# A nanobody against an MmcQ/YjbR family protein

A glutamate projects from a helix of the MmcQ/YjbR family DNA-binding protein of Nakamurella leprariae, one turn from an aspartate. Around this acidic pair lie several leucines and an arginine-rich tail, which together form the site for a nanobody (VHH) of 123 residues.

Target sequence: MHATAARRATELLDVTRSFPFGPDTEAFKVRERIFLMTGRLTGSPILTMKCDPLQGESLRAELAVITPGHHMNKRHWISVAAGPGVTAELIDELVTDAYLLVVGALPRARRPALPDELARLVRRPGS

Starting nanobody: QVQLVESGGGLAKPGGSLRLSCVATGTIGRIKAMGWYRQAPGKDRELVAEITIFPPIDYADSVKGRFTISRDDAKNAVYLQMSDLKSEDTAVYYCNILLGPGISPDSGKGDYWGQGTRVTVSS

The predicted pose of the binder on its target:
Amino acid sequence: MHATAARRATELLDVTRSFPFGPDTEAFKVRERIFLMTGRLTGSPILTMKCDPLQGESLRAELAVITPGHHMNKRHWISVAAGPGVTAELIDELVTDAYLLVVGALPRARRPALPDELARLVRRPGS
Amino acid sequence: QVQLVESGGGLAKPGGSLRLSCVATGTIGRIKAMGWYRQAPGKDRELVAEITIFPPIDYADSVKGRFTISRDDAKNAVYLQMSDLKSEDTAVYYCNILLGPGISPDSGKGDYWGQGTRVTVSS
Repeated sequence: MHATAARRATELLDVTRSFPFGPDTEAFKVRERIFLMTGRLTGSPILTMKCDPLQGESLRAELAVITPGHHMNKRHWISVAAGPGVTAELIDELVTDAYLLVVGALPRARRPALPDELARLVRRPGS
Repeated sequence: QVQLVESGGGLAKPGGSLRLSCVATGTIGRIKAMGWYRQAPGKDRELVAEITIFPPIDYADSVKGRFTISRDDAKNAVYLQMSDLKSEDTAVYYCNILLGPGISPDSGKGDYWGQGTRVTVSS
């Protein structure tokens, strides 16, 4: 689970890695903003990442192993434990979405140069 | 299986209003974007408005200030409120939904399109 998330995060442009909360929690950043953390809860691996509030509500309703983000804004972050339905494909998508939420909130001049398929999702009307 | 059902099109006079509706049915995965496209006779399909999970809402310049897109997540529905209609708005309007991976293995992924609803604006 951690390896899948870390692989996807490092495929994305301008991602940096650090341990700002001690050796057991790794943070992934774009433009100095965290979008993903890998850690453990009671010895079990968890992911914590930025999420659209409505998507977060839907995910938590469908998967018991998805909960509001530990130690983060509960509306805008989720935590994901291993379990049925948590596939590599879902992890890849959620990590990508977390990254794009941070990138989309940046001023246009500070955004990484995104591939076309990702740029569609964060394009602003008329700006 | 994902199926989109559009409604609300028809004939309007210049300056008039119409409200388009689109409801998605079937095994709906994670909705990443919902939008409206249009195709006038002899022209390419163009984006009219799109709501994604990434702000802000995207509008074509030609409809800004006149059209408003909205969604109802409980119904898996997207709406287009069209006001101050012009003859240039005459087209077939298509609903589009972009789905990401769902939890069910049978969940749809990728872009899905409605069959279209005709809007005609004439004096």

All structures, and the effects of all changes, are computed rather than measured. Residues are numbered sequentially along each chain, without an antibody numbering scheme.

At the start, the nanobody's K32 forms salt bridges with the acidic pair, target E93 and D97. Its F54 lies against a largely hydrophobic patch that includes target L100, L101 and L121, while its R30, I31 and I53 gather around target Q55. Each variant is built on the best design so far and compared with it.

## L98->E

Following L98->E in CDR3, the complex is predicted to be much less stable. The leucine only grazes target R120 and L121, yet with glutamate the model finds no reliable binding arrangement. So slight a contact hardly explains the loss, though a charge may be poorly tolerated where leucine helps support the loop. The starting design is kept.

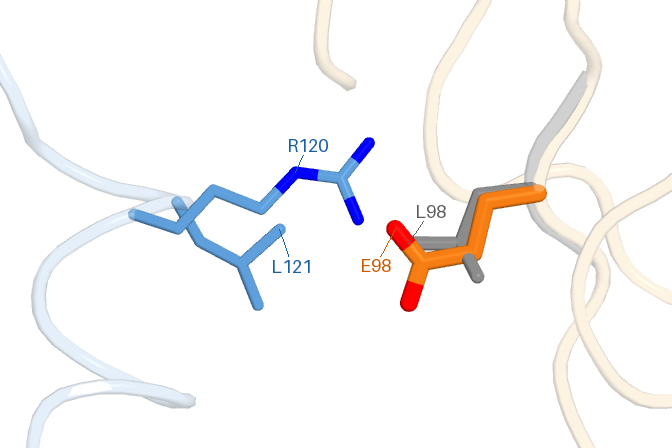
L98->E, overlaid on the earlier pose near target R120 and L121, with the old side chain gray, the new one orange and target residues blue. The close-ups each come from a single predicted structure, whose polar contacts are dashed; the discussion ignores those that don't recur across predictions.

## P55->H

For P55->H in CDR2, the computation gives much tighter binding. Proline makes no steady contact, whereas histidine lies along target V122, R123 and R124 and hydrogen-bonds to the R123 backbone. A few contacts elsewhere lapse, but the nanobody's L47 and L98 now rest against target P125 and L121, respectively. A longer, polar side chain probably helps secure the tail, whose backbone offers free hydrogen-bonding groups. H55 is carried forward.

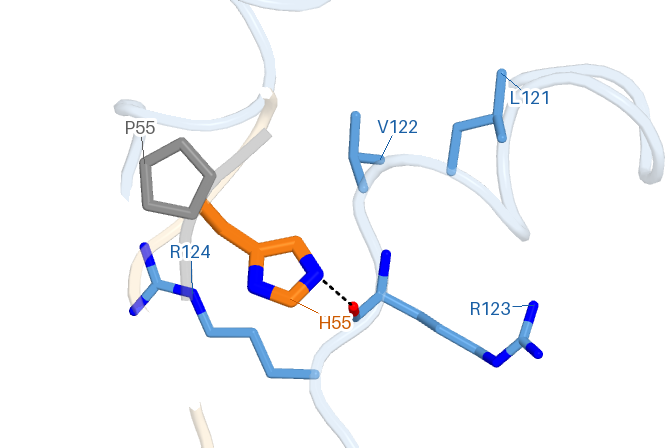
P55->H beside target L121, V122, R123 and R124.

## I53->S

The model suggests that I53->S in CDR2 severely hinders recognition of the target. Isoleucine touches both D52 and Q55 of the target, but serine reaches only D52. The nanobody's R30 also loses its packing against target Q55, while gaining a salt bridge to D97. Nonpolar bulk at position 53 appears to hold this part of the interface together, and I53 stays.

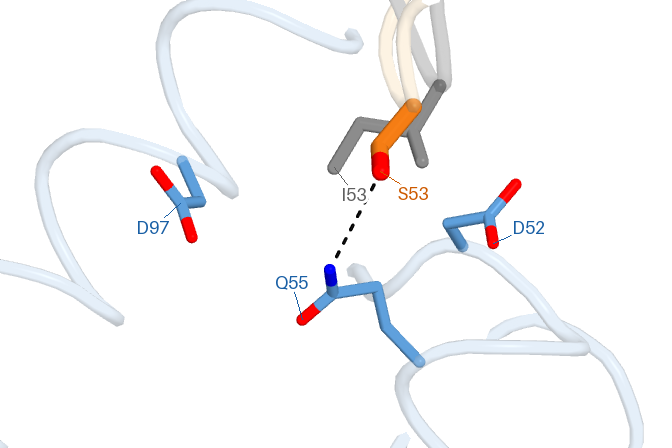
I53->S among target D52, Q55 and D97.

## H55->Q, P101->G and D111->N

With H55->Q, P101->G and D111->N, the nanobody is predicted to bind more strongly than the best design so far. In CDR2, the new glutamine hydrogen-bonds to the backbone of target R124 as well as R123. In CDR3, N111 gives up the salt bridge to target R120 and only brushes it.

The pose also shifts. Where the nanobody's P101 lay against target E89 and E93, G101 makes a backbone hydrogen bond to E93, and its neighbors G102 and S104 bond to that residue too. Meanwhile, I103 leaves target E62 and L63. This variant alone cannot apportion the credit, and all three changes are carried forward.

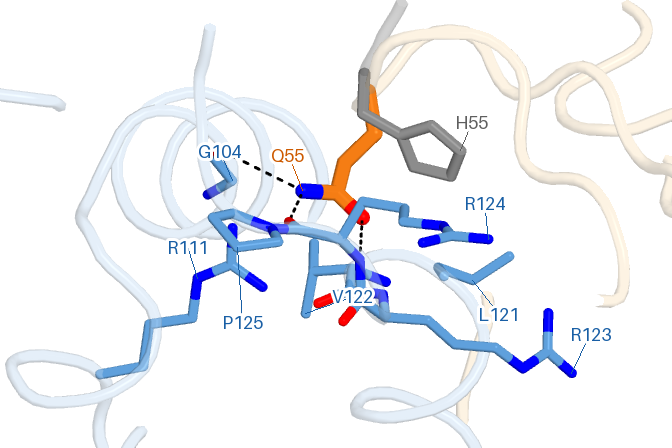
H55->Q near target G104 and the stretch from L121 to P125.

## I31->E, Y59->E and L98->F

When I31->E, Y59->E and L98->F are modeled together, the complex is greatly destabilized. No dependable pose emerges. Beforehand, the nanobody's I31 bonds through its backbone to target Q55, Y59 has no steady partner, and L98 rests on target L121. Added negative charge or a bulky ring could each be disruptive, but their effects cannot be separated here. None is adopted.

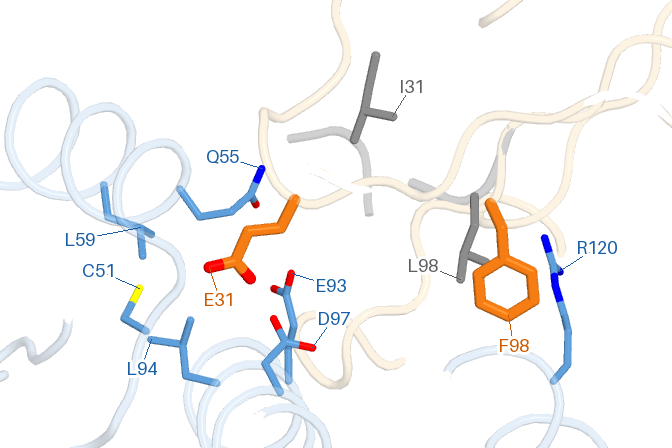
I31->E and L98->F, overlaid on the earlier pose, with target Q55, L59, E93, D97 and R120 among the residues drawn.

## G101->P

Following G101->P, the modeled complex is less stable. Proline restores the earlier packing against target E89 and E93, and the nanobody's I103 returns to target E62 and L63, but the backbone hydrogen bond from position 101 to E93 disappears. Proline has no amide hydrogen to donate and restricts the loop's shape, either of which could explain the loss. This reversal indicates that removing the proline contributed to the earlier three-change gain. G101 stays.

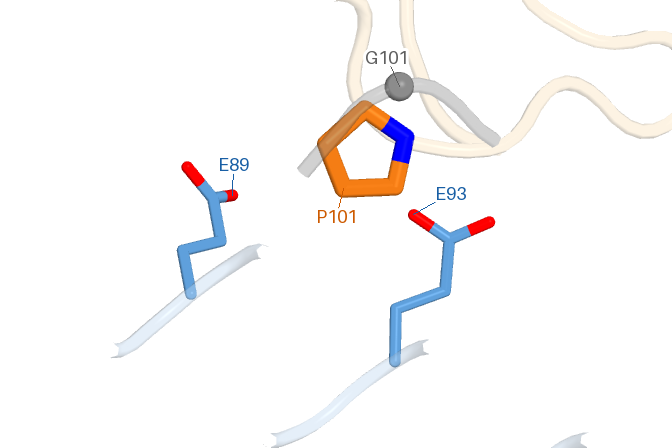
G101->P beside target E89 and E93.

## K32->R

For K32->R in CDR1, weaker binding is computed. Arginine touches the same target residues as lysine, E93 and D97, and forms salt bridges with both, so the contacts do not explain the difference. Its broad guanidinium group may fit less comfortably than lysine's compact amine. Conserving charge does not guarantee an equivalent design, and K32 is retained.

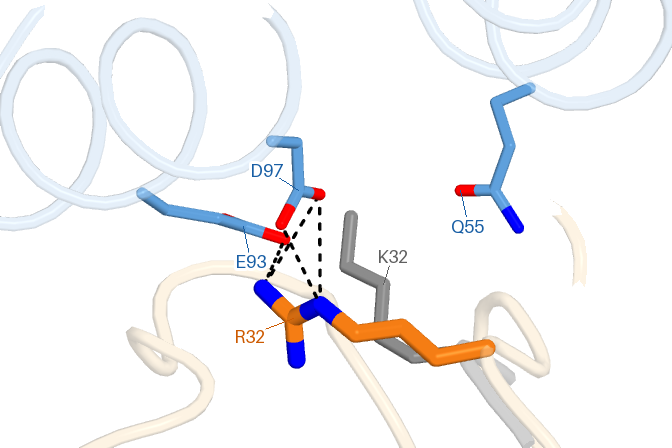
K32->R with target Q55, E93 and D97.

## F54->I, Y59->H and S104->K

The model suggests that F54->I, Y59->H and S104->K together greatly impair recognition. I54 keeps to the target's leucine patch and adds V122, but loses the ring's contact with D97. H59 merely skims target G126. In CDR3, K104 trades serine's hydrogen bond to the backbone of target E93 for contact with D92 and R8, the latter a like charge. Repulsion and the loss of the aromatic ring are both plausible causes, though neither is isolated. The variant is set aside.

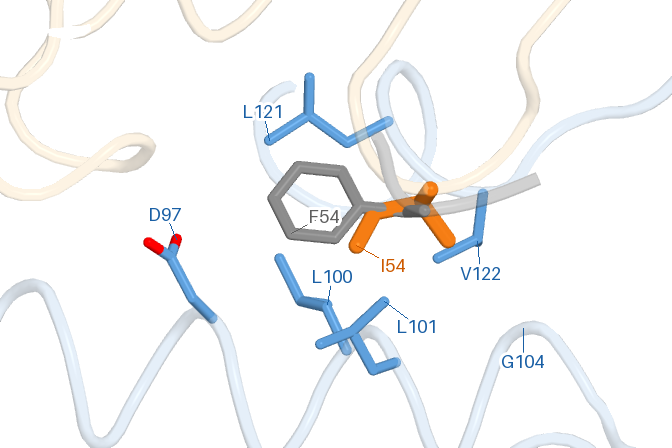
F54->I against target D97, L100, L101, G104, L121 and V122.

## I53->L, Y59->F and N111->Y

With I53->L, Y59->F and N111->Y, the nanobody is expected to bind more weakly than the best design so far. L53 still touches target D52 and Q55, F59 grazes target P125, and Y111 leans on target R120. However, the nanobody's R30 and I31 both lose their hydrogen bonds to target Q55. Leucine's different branching might disturb that cluster, although the other changes could also be responsible. None is kept.

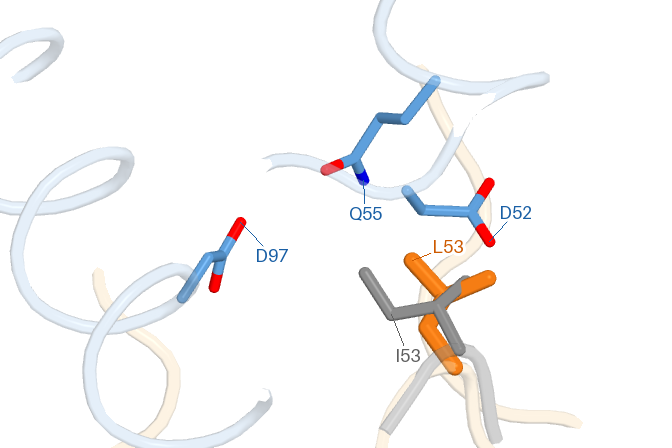
I53->L near target D52, Q55 and D97.

## D106->S

When D106->S is modeled in CDR3, the complex is destabilized. Aspartate forms a salt bridge with target R8 and touches L118, whereas serine makes a hydrogen bond to target D92 instead. The nanobody's R30 also loses its hydrogen bond to target Q55. A neutral hydroxyl seems a poor substitute for the charge pair with R8, so D106 remains.

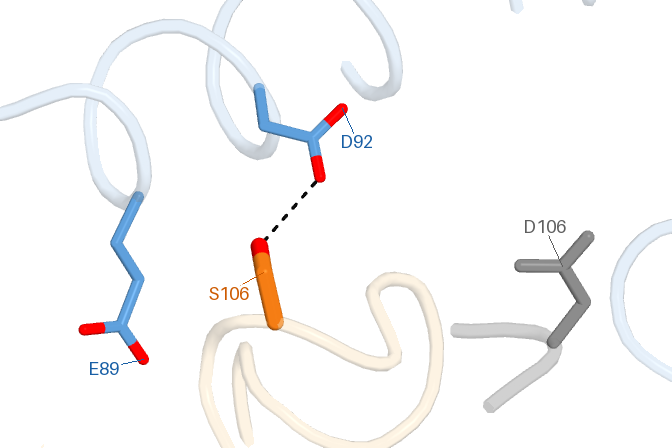
D106->S near target E89 and D92, with the old binder overlaid on the new pose.

## I31->E

Following I31->E alone, the complex is predicted to be far less stable. The model again cannot place the nanobody reliably, so this change is enough to account for the earlier loss with Y59->E and L98->F, whose own effects remain unknown. Glutamate could in principle keep the backbone hydrogen bond to target Q55. The likelier problem is its side chain, which replaces a hydrophobic group with a negative charge near target L59, E93 and D97. I31 stays.

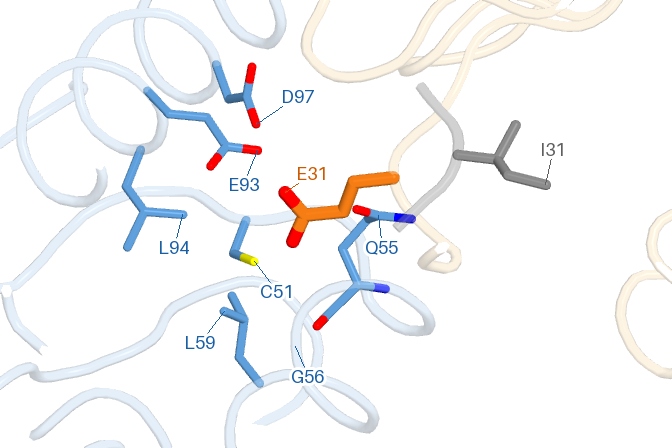
I31->E, overlaid on the earlier pose among target Q55, L59, E93, L94 and D97.

## N111->D

For N111->D, computed binding is essentially unaltered. Aspartate recovers the salt bridge to target R120, and the nanobody's I103 regains target E62 and L63. In exchange, its G102 and S104 lose their hydrogen bonds to target E93, and its P105 leaves target T96. These effects may offset one another, and the result suggests that D111->N contributed little to the earlier gain. The best design so far keeps N111.

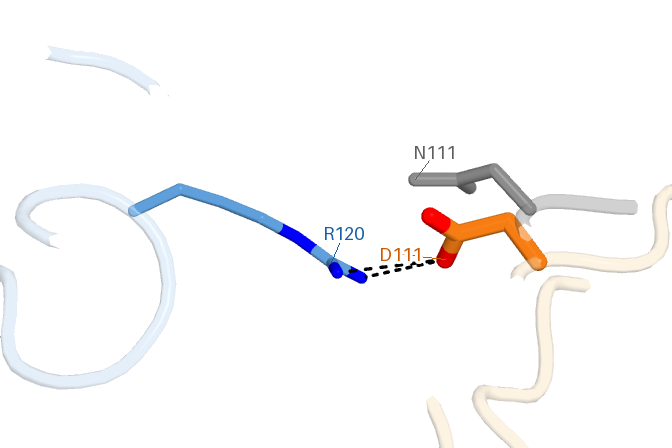
N111->D beside target R120.

## D58->K

The model suggests that D58->K in CDR2 has little effect on recognition. Aspartate's salt bridge to target R124 gives way to lysine resting against target P125. Even a charge reversal is tolerated, perhaps because solvent weakens the original pairing and the flexible lysine can avoid the arginines. With no clear gain, D58 is kept.

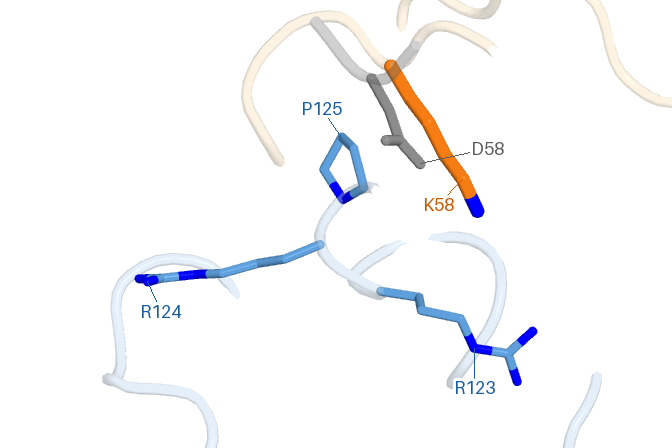
D58->K near target R123, R124 and P125.

## G101->S

With G101->S, the nanobody is predicted to bind about as strongly as the best design so far. Serine preserves the backbone hydrogen bond to target E93. Taken with the proline result, this suggests that the position needs an available backbone amide more than glycine's exceptional flexibility. G101 remains in place.

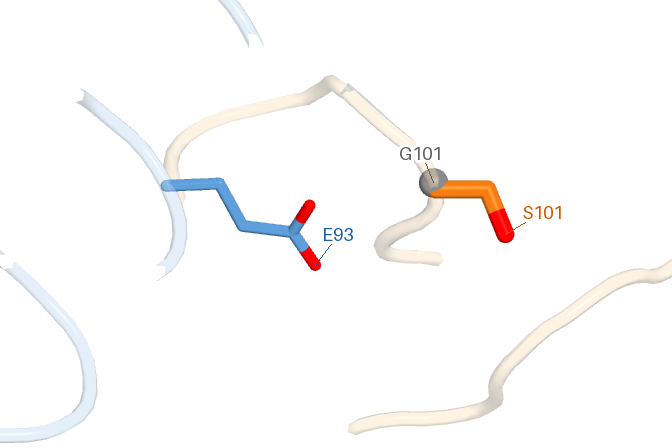
G101->S beside target E93.

## P105->R

When P105->R is modeled in CDR3, the complex is destabilized. Proline nestles against target T96, L100 and L121, while arginine makes only glancing contact with target E117, and the pose shifts. Unlike the proline at nanobody position 101, this one appears useful, probably because its compact nonpolar ring suits the leucine patch. P105 is retained.

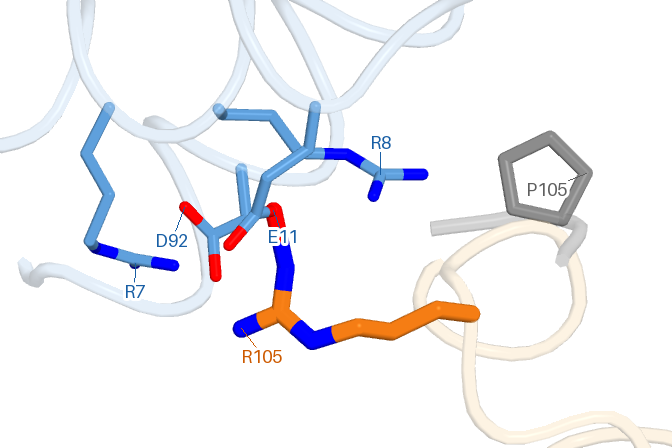
P105->R near target R7, R8, E11 and D92, with the old binder overlaid on the new pose.

## R30->Y, I53->L and F54->L

Following R30->Y, I53->L and F54->L, the predicted complex is much less stable. It has no credible pose from which to read new contacts. Beforehand, the nanobody's R30 hydrogen-bonds to target Q55 and pairs with E62 and E93, which neutral tyrosine cannot fully reproduce. The same variant reshapes I53 beside target Q55 and removes the F54 ring from the leucine patch. The blame cannot be assigned to any one change, and all are discarded.

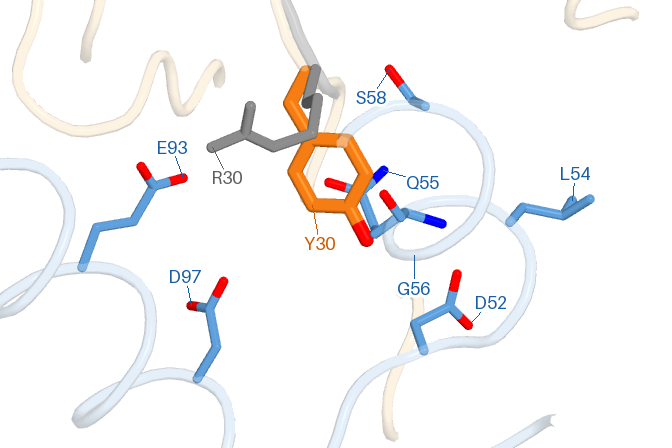
R30->Y, overlaid on the earlier pose, with target D52, Q55, S58, E93 and D97 among the residues drawn.

## Q55->H

For Q55->H in the nanobody's CDR2, tighter binding is computed. Histidine keeps the contacts with target V122 and R124 and the hydrogen bond to the R123 backbone. It loses glutamine's bond to the R124 backbone, and the nanobody's E50 loses its salt bridge to target R120. The contacts therefore do not explain the gain, although a rigid ring may fit the tail better. The earlier three-change variant seems to have improved despite its glutamine. H55 is adopted.

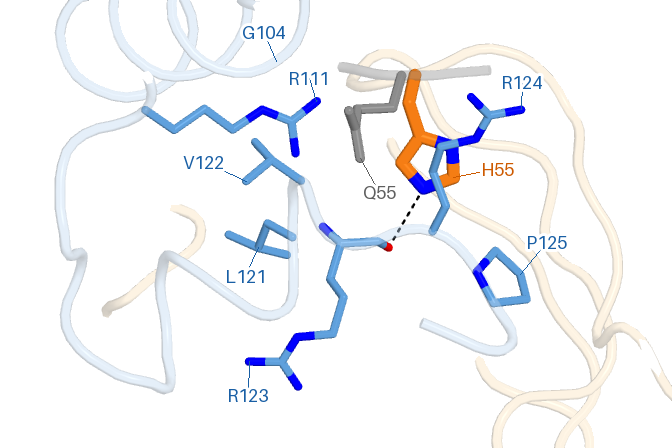
Nanobody Q55->H near target G104 and the stretch from L121 to P125.

## The final design

The best design overall carries P55->H, P101->G and D111->N. It is predicted to bind much more strongly than the starting nanobody, with a confidently modeled interface.

Final sequence: QVQLVESGGGLAKPGGSLRLSCVATGTIGRIKAMGWYRQAPGKDRELVAEITIFHPIDYADSVKGRFTISRDDAKNAVYLQMSDLKSEDTAVYYCNILLGGGISPDSGKGNYWGQGTRVTVSS

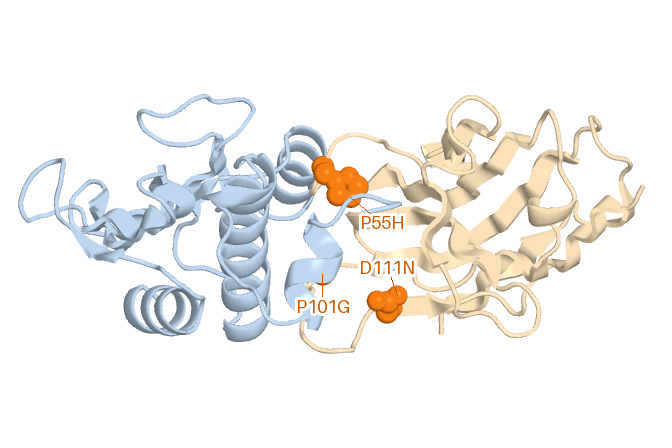
The final complex, with the target pale blue, the nanobody pale orange and the side chains that differ from the start as orange spheres.

## What this target wants from a binder

At the target's acidic pair, E93 and D97, the predictions favor lysine over arginine at nanobody position 32. They also favor glycine or serine at nanobody position 101, where the backbone can bond to E93. Along the target's tail, histidine at nanobody position 55 does best, apparently by lying against V122 and R124 while bonding to the R123 backbone.

Around target Q55, the predictions favor hydrophobic isoleucines at nanobody positions 31 and 53. The target's leucine patch is covered by the nanobody's P105 and F54, and target R8 pairs with its D106. The nanobody's R30 and F54 make extensive modeled contacts and are prudent to keep, although neither is changed alone.

The clearest things to avoid in the nanobody are glutamate at 31 or 98 and serine at 53, followed by proline at 101, arginine at 105 and serine at 106. Positions 58 and 111 appear more forgiving, since gaining or losing their salt bridges to the target's tail leaves predicted binding about the same.